# Substitutions in a minibinder against General stress protein 18

The starting design is a helical minibinder of 91 residues that rests mainly on its first helix. Its target is General stress protein 18, possibly just one domain of it.

Target sequence: MTENANQNAPLTGKTVAFLATNGVEQVELTSPWEAVIAAGATPVLVSPESGTITAMQSDWDHGESFDVNTTVKDAKAEDFDGLVMPGGTLNADAMRVNKDAQAFVRAFFEQHKPVAAICHAPWTLIEAGVVEGRRLTSYPSLKTDLKNAGAQWVDEEVVVDNGLTTSRSPDDLDAFNAKVVEELSEGKHEDQTA

Starting binder: GRLKAAYVLLRYLQFALTAAQAKKYSPALTEVVVDLFMEDEKAAEWTKDKENRKKMAEKFKKFVKENEDIDPNSEEFKEKFRAFMKEVMSQ

The verdicts here come from predicted structures and interface scores, and none is a measured affinity.

Binder Y7, L10, R11 and F15, in helix 1, cover a target surface around W33 and I37, while binder K4 and R11 form salt bridges with target E34. Binder Q14, L17 and A19 make backbone hydrogen bonds with target loop residue N69. From helix 4, binder K50 lies against target E64, and binder K61 pairs with target D67.

Every substitution is in the binder and is judged against the parent sequence, the best design so far.

## Round 1

Q: What do R11D and F15M in helix 1 do, together with A22V in helix 2?

A: They are predicted to weaken binding greatly, and the parent stays. No reliable pose emerges. Aspartate would put a negative charge where arginine paired with target E34, so repulsion is one possible cause.

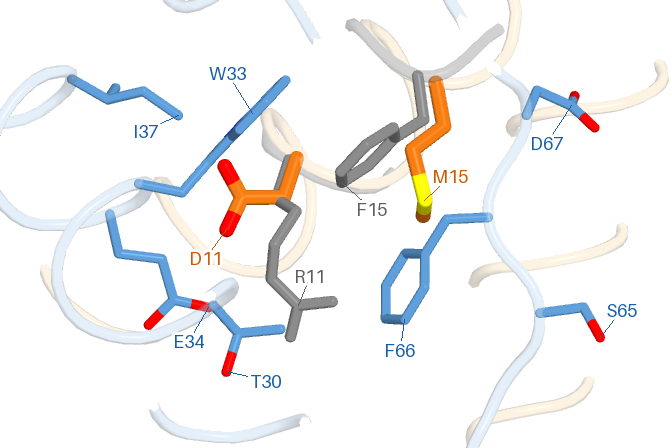
R11D and F15M near target W33 and E34, laid onto the parent's pose, with old side chains gray, new ones orange and target residues blue. Throughout, dashed lines are the polar contacts of just the one model drawn; only those that persist from model to model count as bonds in the text.

## Round 2

Q: How about R11K and A22L, with K61F in helix 4?

A: The variant comes out far behind in the prediction and is dropped. Its placement is uncertain. Lysine preserves the charge at position 11, but phenylalanine cannot replace the salt bridge to target D67.

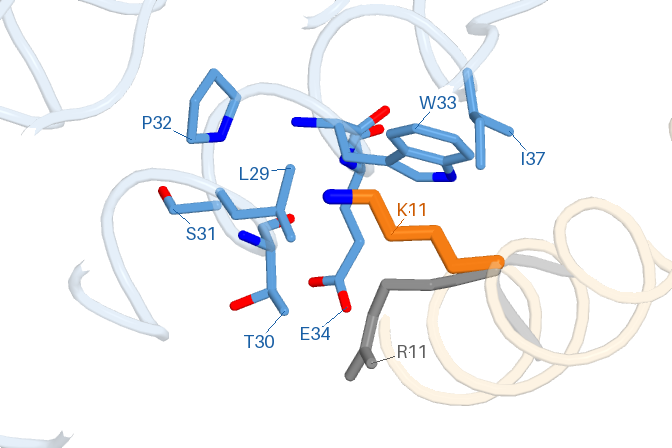
R11K near target T30, W33 and E34, laid onto the parent's pose.

## Round 3

Q: What if helix 1 takes Y7F, R11Y and F15M?

A: Predicted affinity decreases sharply, so none is kept. All three alter side chains lying on the target surface around W33 and I37, and without a trustworthy pose their effects cannot be separated.

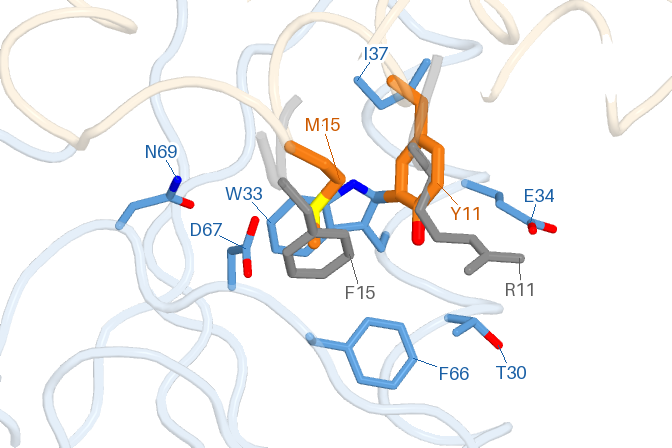
R11Y and F15M near target W33, E34 and F66.

## Round 4

Q: How do A16T, T30D and K50R fare, in helices 1, 2 and 4?

A: The set is far inferior by the score and is discarded, with no dependable pose. Binder A16 and T30 only graze the target, and arginine keeps the charge beside target E64, so the old contacts offer little explanation.

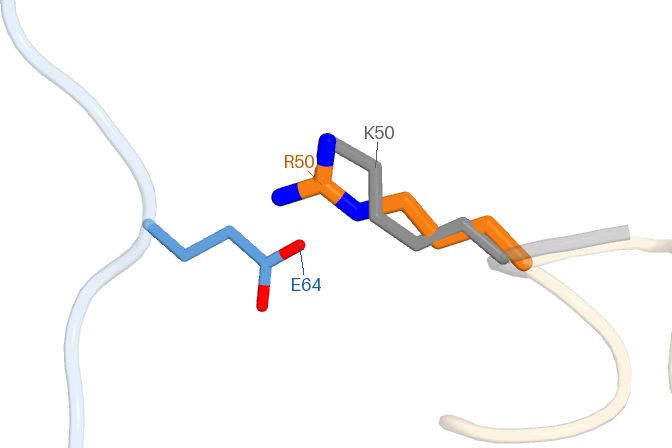
K50R beside target E64.

## Round 5

Q: What follows from R11E, A16V and A22V?

A: They are predicted to be very harmful, and the parent stands. The binder has no clear placement. Glutamate may repel target E34, and the valines may crowd spots where alanine just reaches the target.

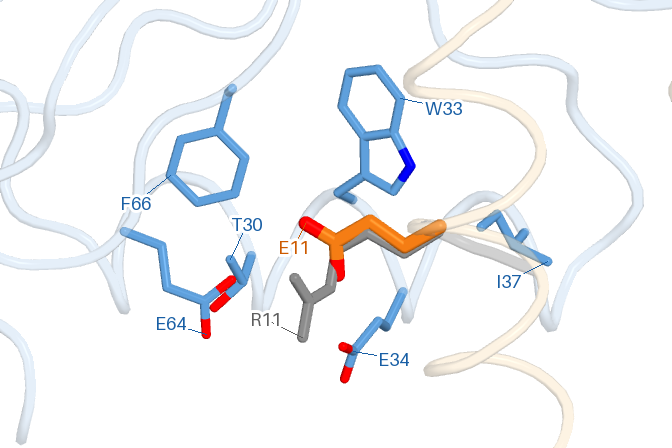
R11E near target W33 and E34, laid onto the parent's pose.

## Round 6

Q: Where do V8K, R11Y and K50N lead?

A: To a large decrease in predicted affinity, and all are dropped. Lysine at position 8 could in principle replace the lost arginine's pairing with target E34, but no reliable pose supports that.

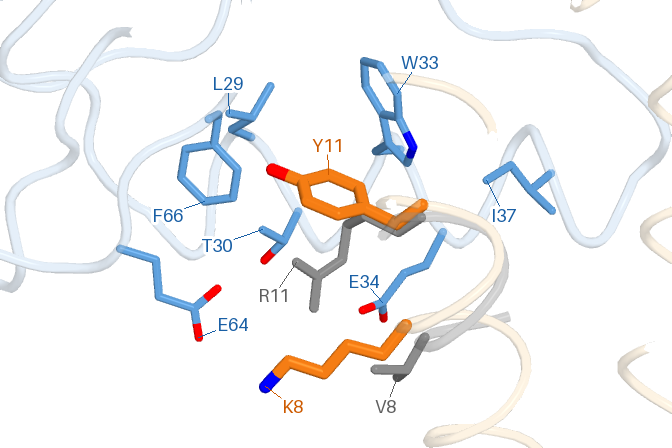
R11Y and V8K near target T30, W33 and E34.

## Round 7

Q: What about Q14P in helix 1, L17H in the following loop and K23M in helix 2?

A: This variant falls far behind in the prediction and is set aside, its pose unresolved. Proline cannot make glutamine's hydrogen bond to target W33, and it may distort the backbone that meets target N69.

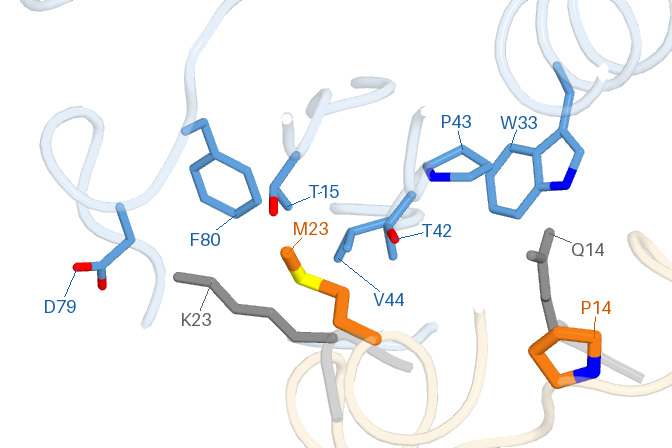
Q14P and K23M near target W33, T42 and P43, laid onto the parent's pose.

## Round 8

Q: What does K50V do alone?

A: It is predicted to weaken binding and is not kept. Valine removes a long, positive side chain from beside target E64, and the pose becomes uncertain. This parent may depend on that contact.

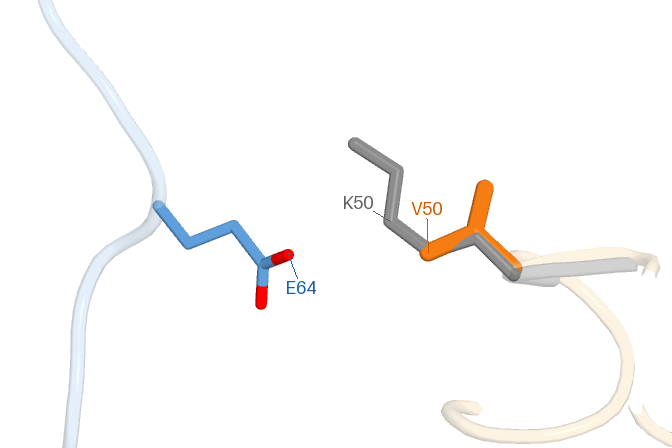
K50V beside target E64.

## Round 9

Q: What happens with Q14T and F15M, plus F77W in helix 5?

A: Predicted affinity increases greatly, and this becomes the parent sequence. Threonine keeps the hydrogen bonds to target W33 and N69 while giving up contact with target I37 and P43. Methionine still touches target W33 and F66 and trades target L45 for L29. Binder Y7 loses target I37, and position 77 makes no lasting target contact before or after.

A smaller polar residue and a flexible hydrophobic one may seat the helix better, but no substitution is isolated. F15M also appears in rounds 1 and 3, so its company matters.

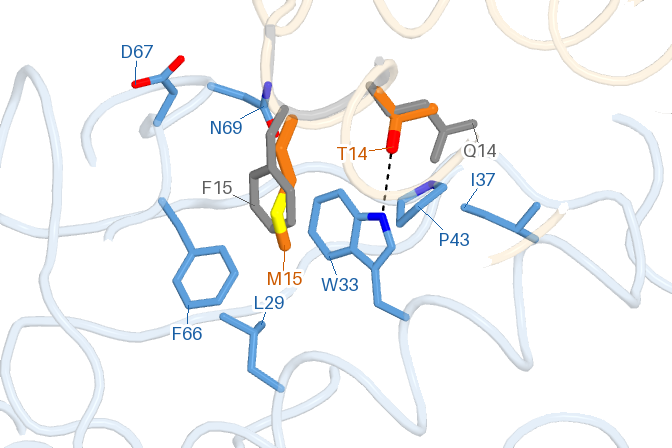
F15M and Q14T near target L29, W33, F66 and N69.

## Round 10

Q: What is the effect of Y12F in helix 1?

A: It is inferior by the score, so tyrosine stays. Without the hydroxyl, the hydrogen bond to target E64 gives way to a glancing contact. That bond probably helps this parent.

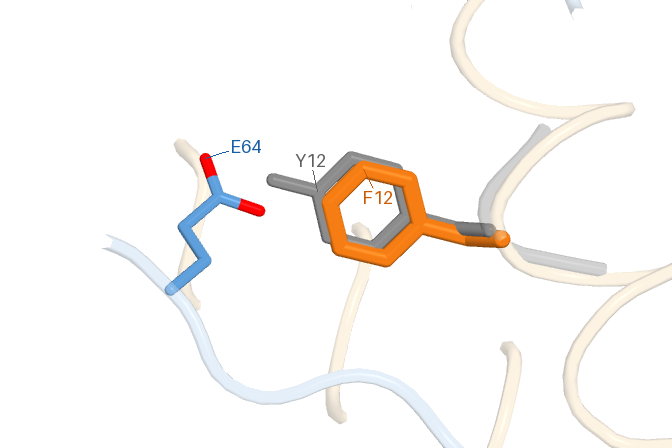
Y12F beside target E64.

## Round 11

Q: How do A22K, K23P and K50R compare?

A: They are predicted to be very harmful and are discarded. No dependable pose remains. Lysine may be too long where alanine brushes target T42, P43 and V44. Proline replaces a contact with target T15 and could disrupt helix 2.

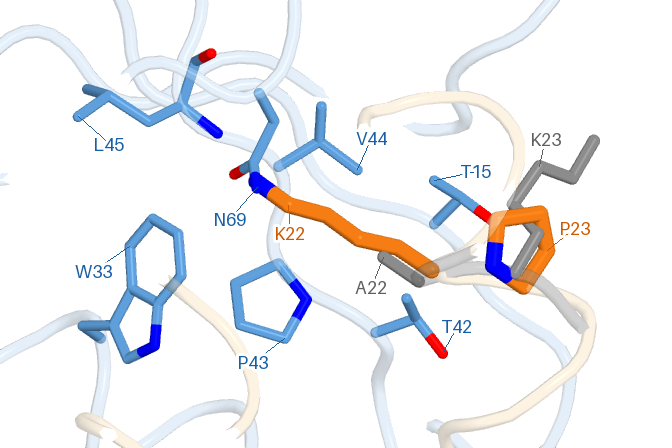
A22K and K23P near target T15, T42 and V44, laid onto the parent's pose.

## Round 12

Q: What does R11L do by itself?

A: It is predicted to strengthen binding and joins the parent sequence. The salt bridge to target E34 disappears, but leucine keeps contact with target T30 and W33 and adds F66. The site seems to favor a compact hydrophobic side chain. That fits the earlier results with charged residues and tyrosine, although those all came with other substitutions.

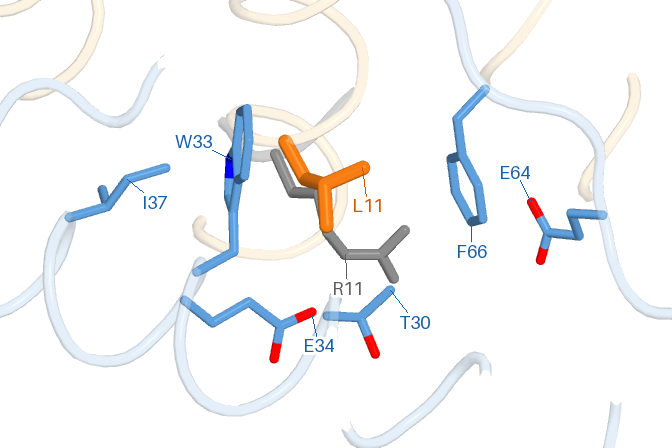
R11L near target T30, W33, E34 and F66.

## Round 13

Q: What comes of combining V8S, T30V and K50V?

A: The variant comes out ahead in the prediction, and all three are carried forward. Their own contacts hardly change: binder S8 grazes target E34, V30 grazes target I37, and V50 lies against target E64.

The differences are elsewhere. Binder K54 gains a salt bridge to target E64, and binder M15 a backbone hydrogen bond to target N69. Binder Y12 trades its bond to target E64 for contact with target F66. This rearrangement may explain why K50V is tolerated here, unlike in round 8.

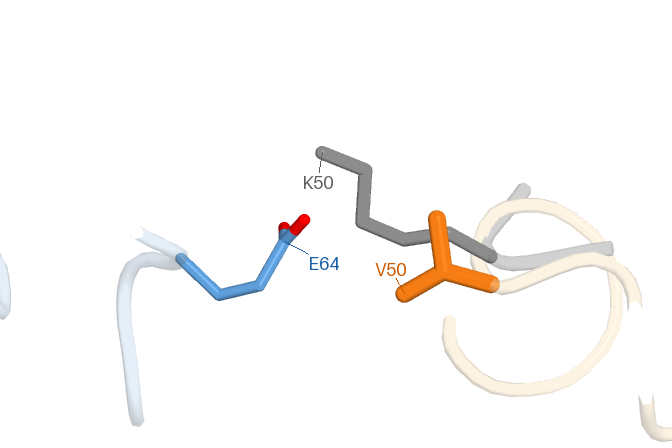
K50V beside target E64.

## Round 14

Q: What about Y7F and L10Q in helix 1, with K23A?

A: Predicted affinity decreases steeply, and the parent is retained. Phenylalanine keeps tyrosine's contacts, but polar glutamine now lies against hydrophobic target I37, and alanine loses target T15. Binder T14 also loses its hydrogen bond to target W33. Around target E64, binder Y12 and R53 take over from K54. Any of these changes could contribute.

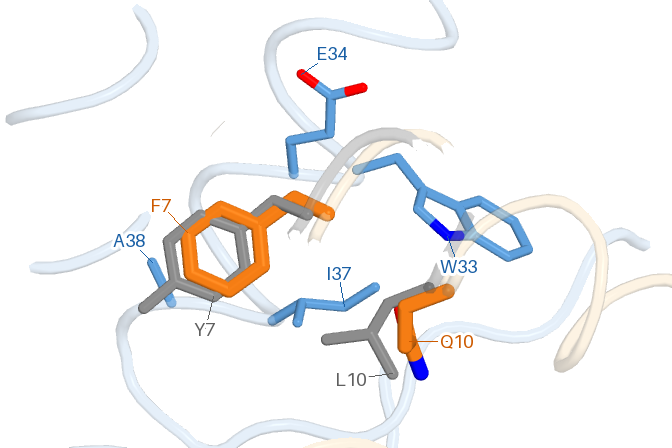
Y7F and L10Q near target E34, I37 and A38.

## Round 15

Q: What if S8V, T14Q and M15F restore three starting residues?

A: The result is far inferior by the score and is dropped. The binder adopts a different pose. Positions 14 and 15 leave target W33 and N69, with glutamine bonding to target W60 and H62 and phenylalanine meeting target N22, T54, M56 and L90. The replaced residues may jointly help hold the parent's pose.

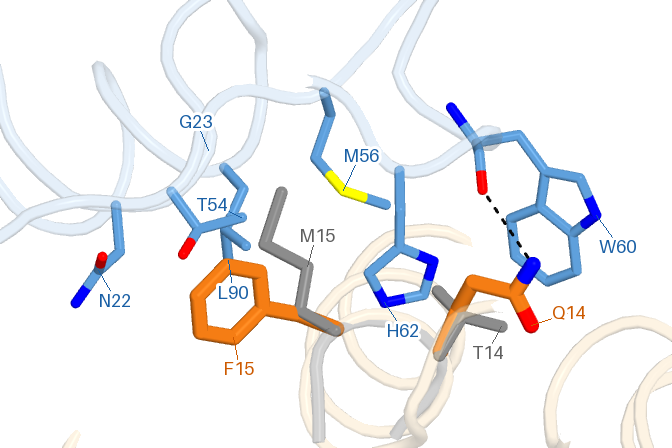
M15F and T14Q near target M56, W60 and H62, with the old binder laid onto the new pose.

## Round 16

Q: What does E31S in helix 2 do?

A: It is predicted to be harmless, with about the same score, and the parent stays. Neither side chain makes a lasting target contact, which probably explains the indifference.

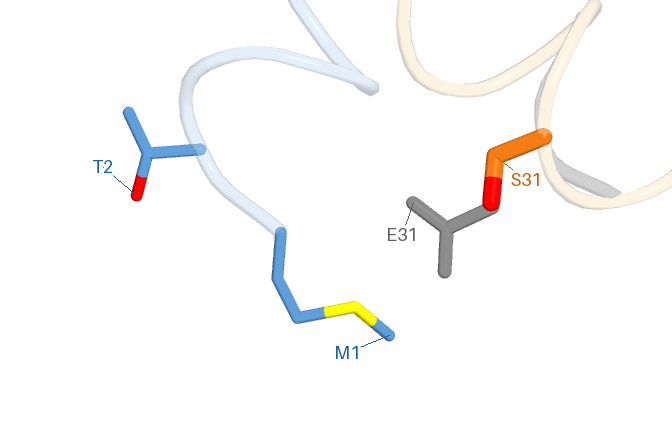
E31S with target M1 and T2.

## Round 17

Q: How do A19Q, D35Q and K61L fare?

A: They are predicted to weaken binding greatly and are not kept. Glutamine 19 meets target V44 and F80 instead of N69 and T70. Binder T14, M15 and L17 also lose their backbone bonds to target N69, though binder A16 gains one. The larger side chain may push this segment out of register. Leucine 61 gives up the salt bridge to target D67, while position 35 stays out of contact.

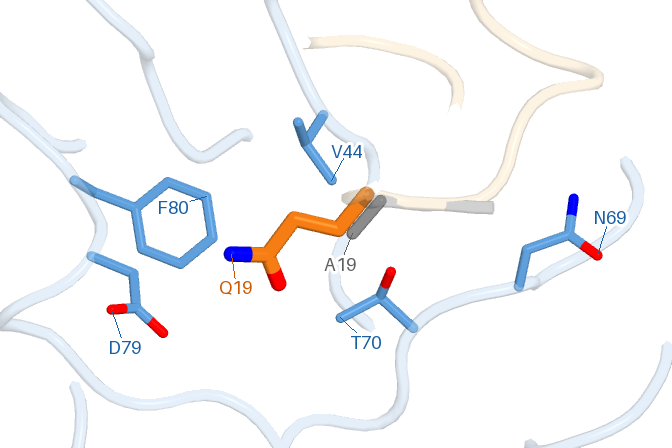
A19Q near target V44, N69, T70 and F80.

## Round 18

Q: What follows from Y12R, L17M and K61L?

A: The variant comes out far behind in the prediction, leaving the parent in place. Arginine keeps contact with target F66 and adds a salt bridge to target E64 and a hydrogen bond to target S65. Methionine preserves the backbone bond to target N69. However, binder K54 yields target E64 to R53, binder A19 slips from target T70 to V44, and the salt bridge to target D67 is gone. These shifts may outweigh the gains.

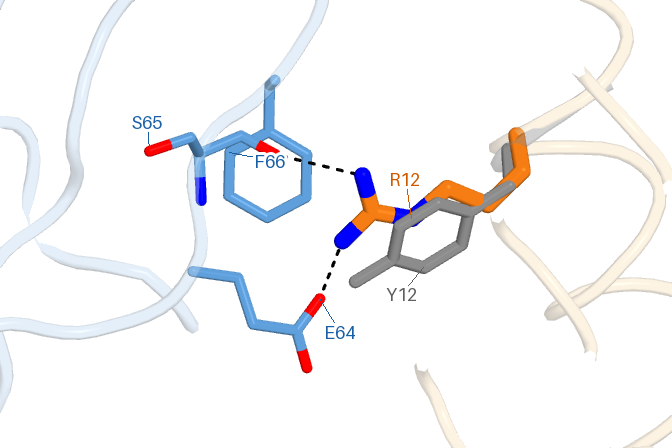
Y12R near target E64, S65 and F66.

## The final design and what the target wants

The best design comes from round 13 and carries V8S, R11L, Q14T, F15M, T30V, K50V and F77W. It is far superior to the start by the score, and its interface is predicted with confidence.

Final binder: GRLKAAYSLLLYLTMALTAAQAKKYSPALVEVVVDLFMEDEKAAEWTKDVENRKKMAEKFKKFVKENEDIDPNSEEWKEKFRAFMKEVMSQ

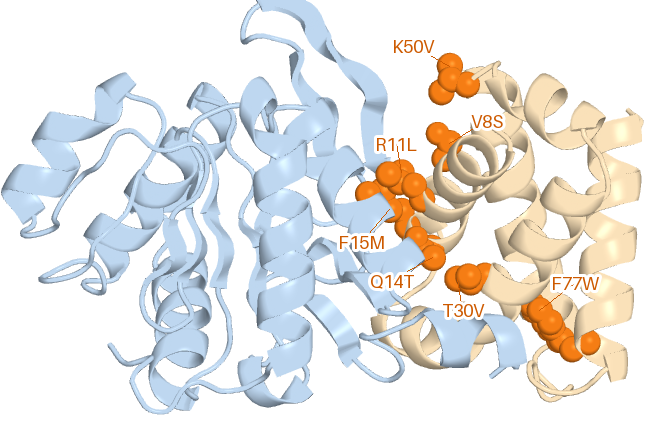
The final complex, with the target pale blue, the binder pale orange and side chains that differ from the start as orange spheres.

The predictions favor hydrophobic side chains on helix 1: binder Y7 and L10 against target I37, L11 and M15 against target W33 and F66, and Y12 beside target F66. Leucine at position 11 is the only gain traced to a single substitution.

They also favor a small polar residue at binder position 14, bonding to target W33, and alanine at 19, with the backbone between them positioned to bond to target N69. At the edges, binder K4, K54 and K61 supply positive partners for target E34, E64 and D67.

The predictions disfavor variants with acidic or aromatic residues at binder position 11, a polar residue at 10, proline at 14 or 23, larger residues at 16, 19 or 22, or no lysine at 61. These warnings come from combined substitutions, so each remains tentative.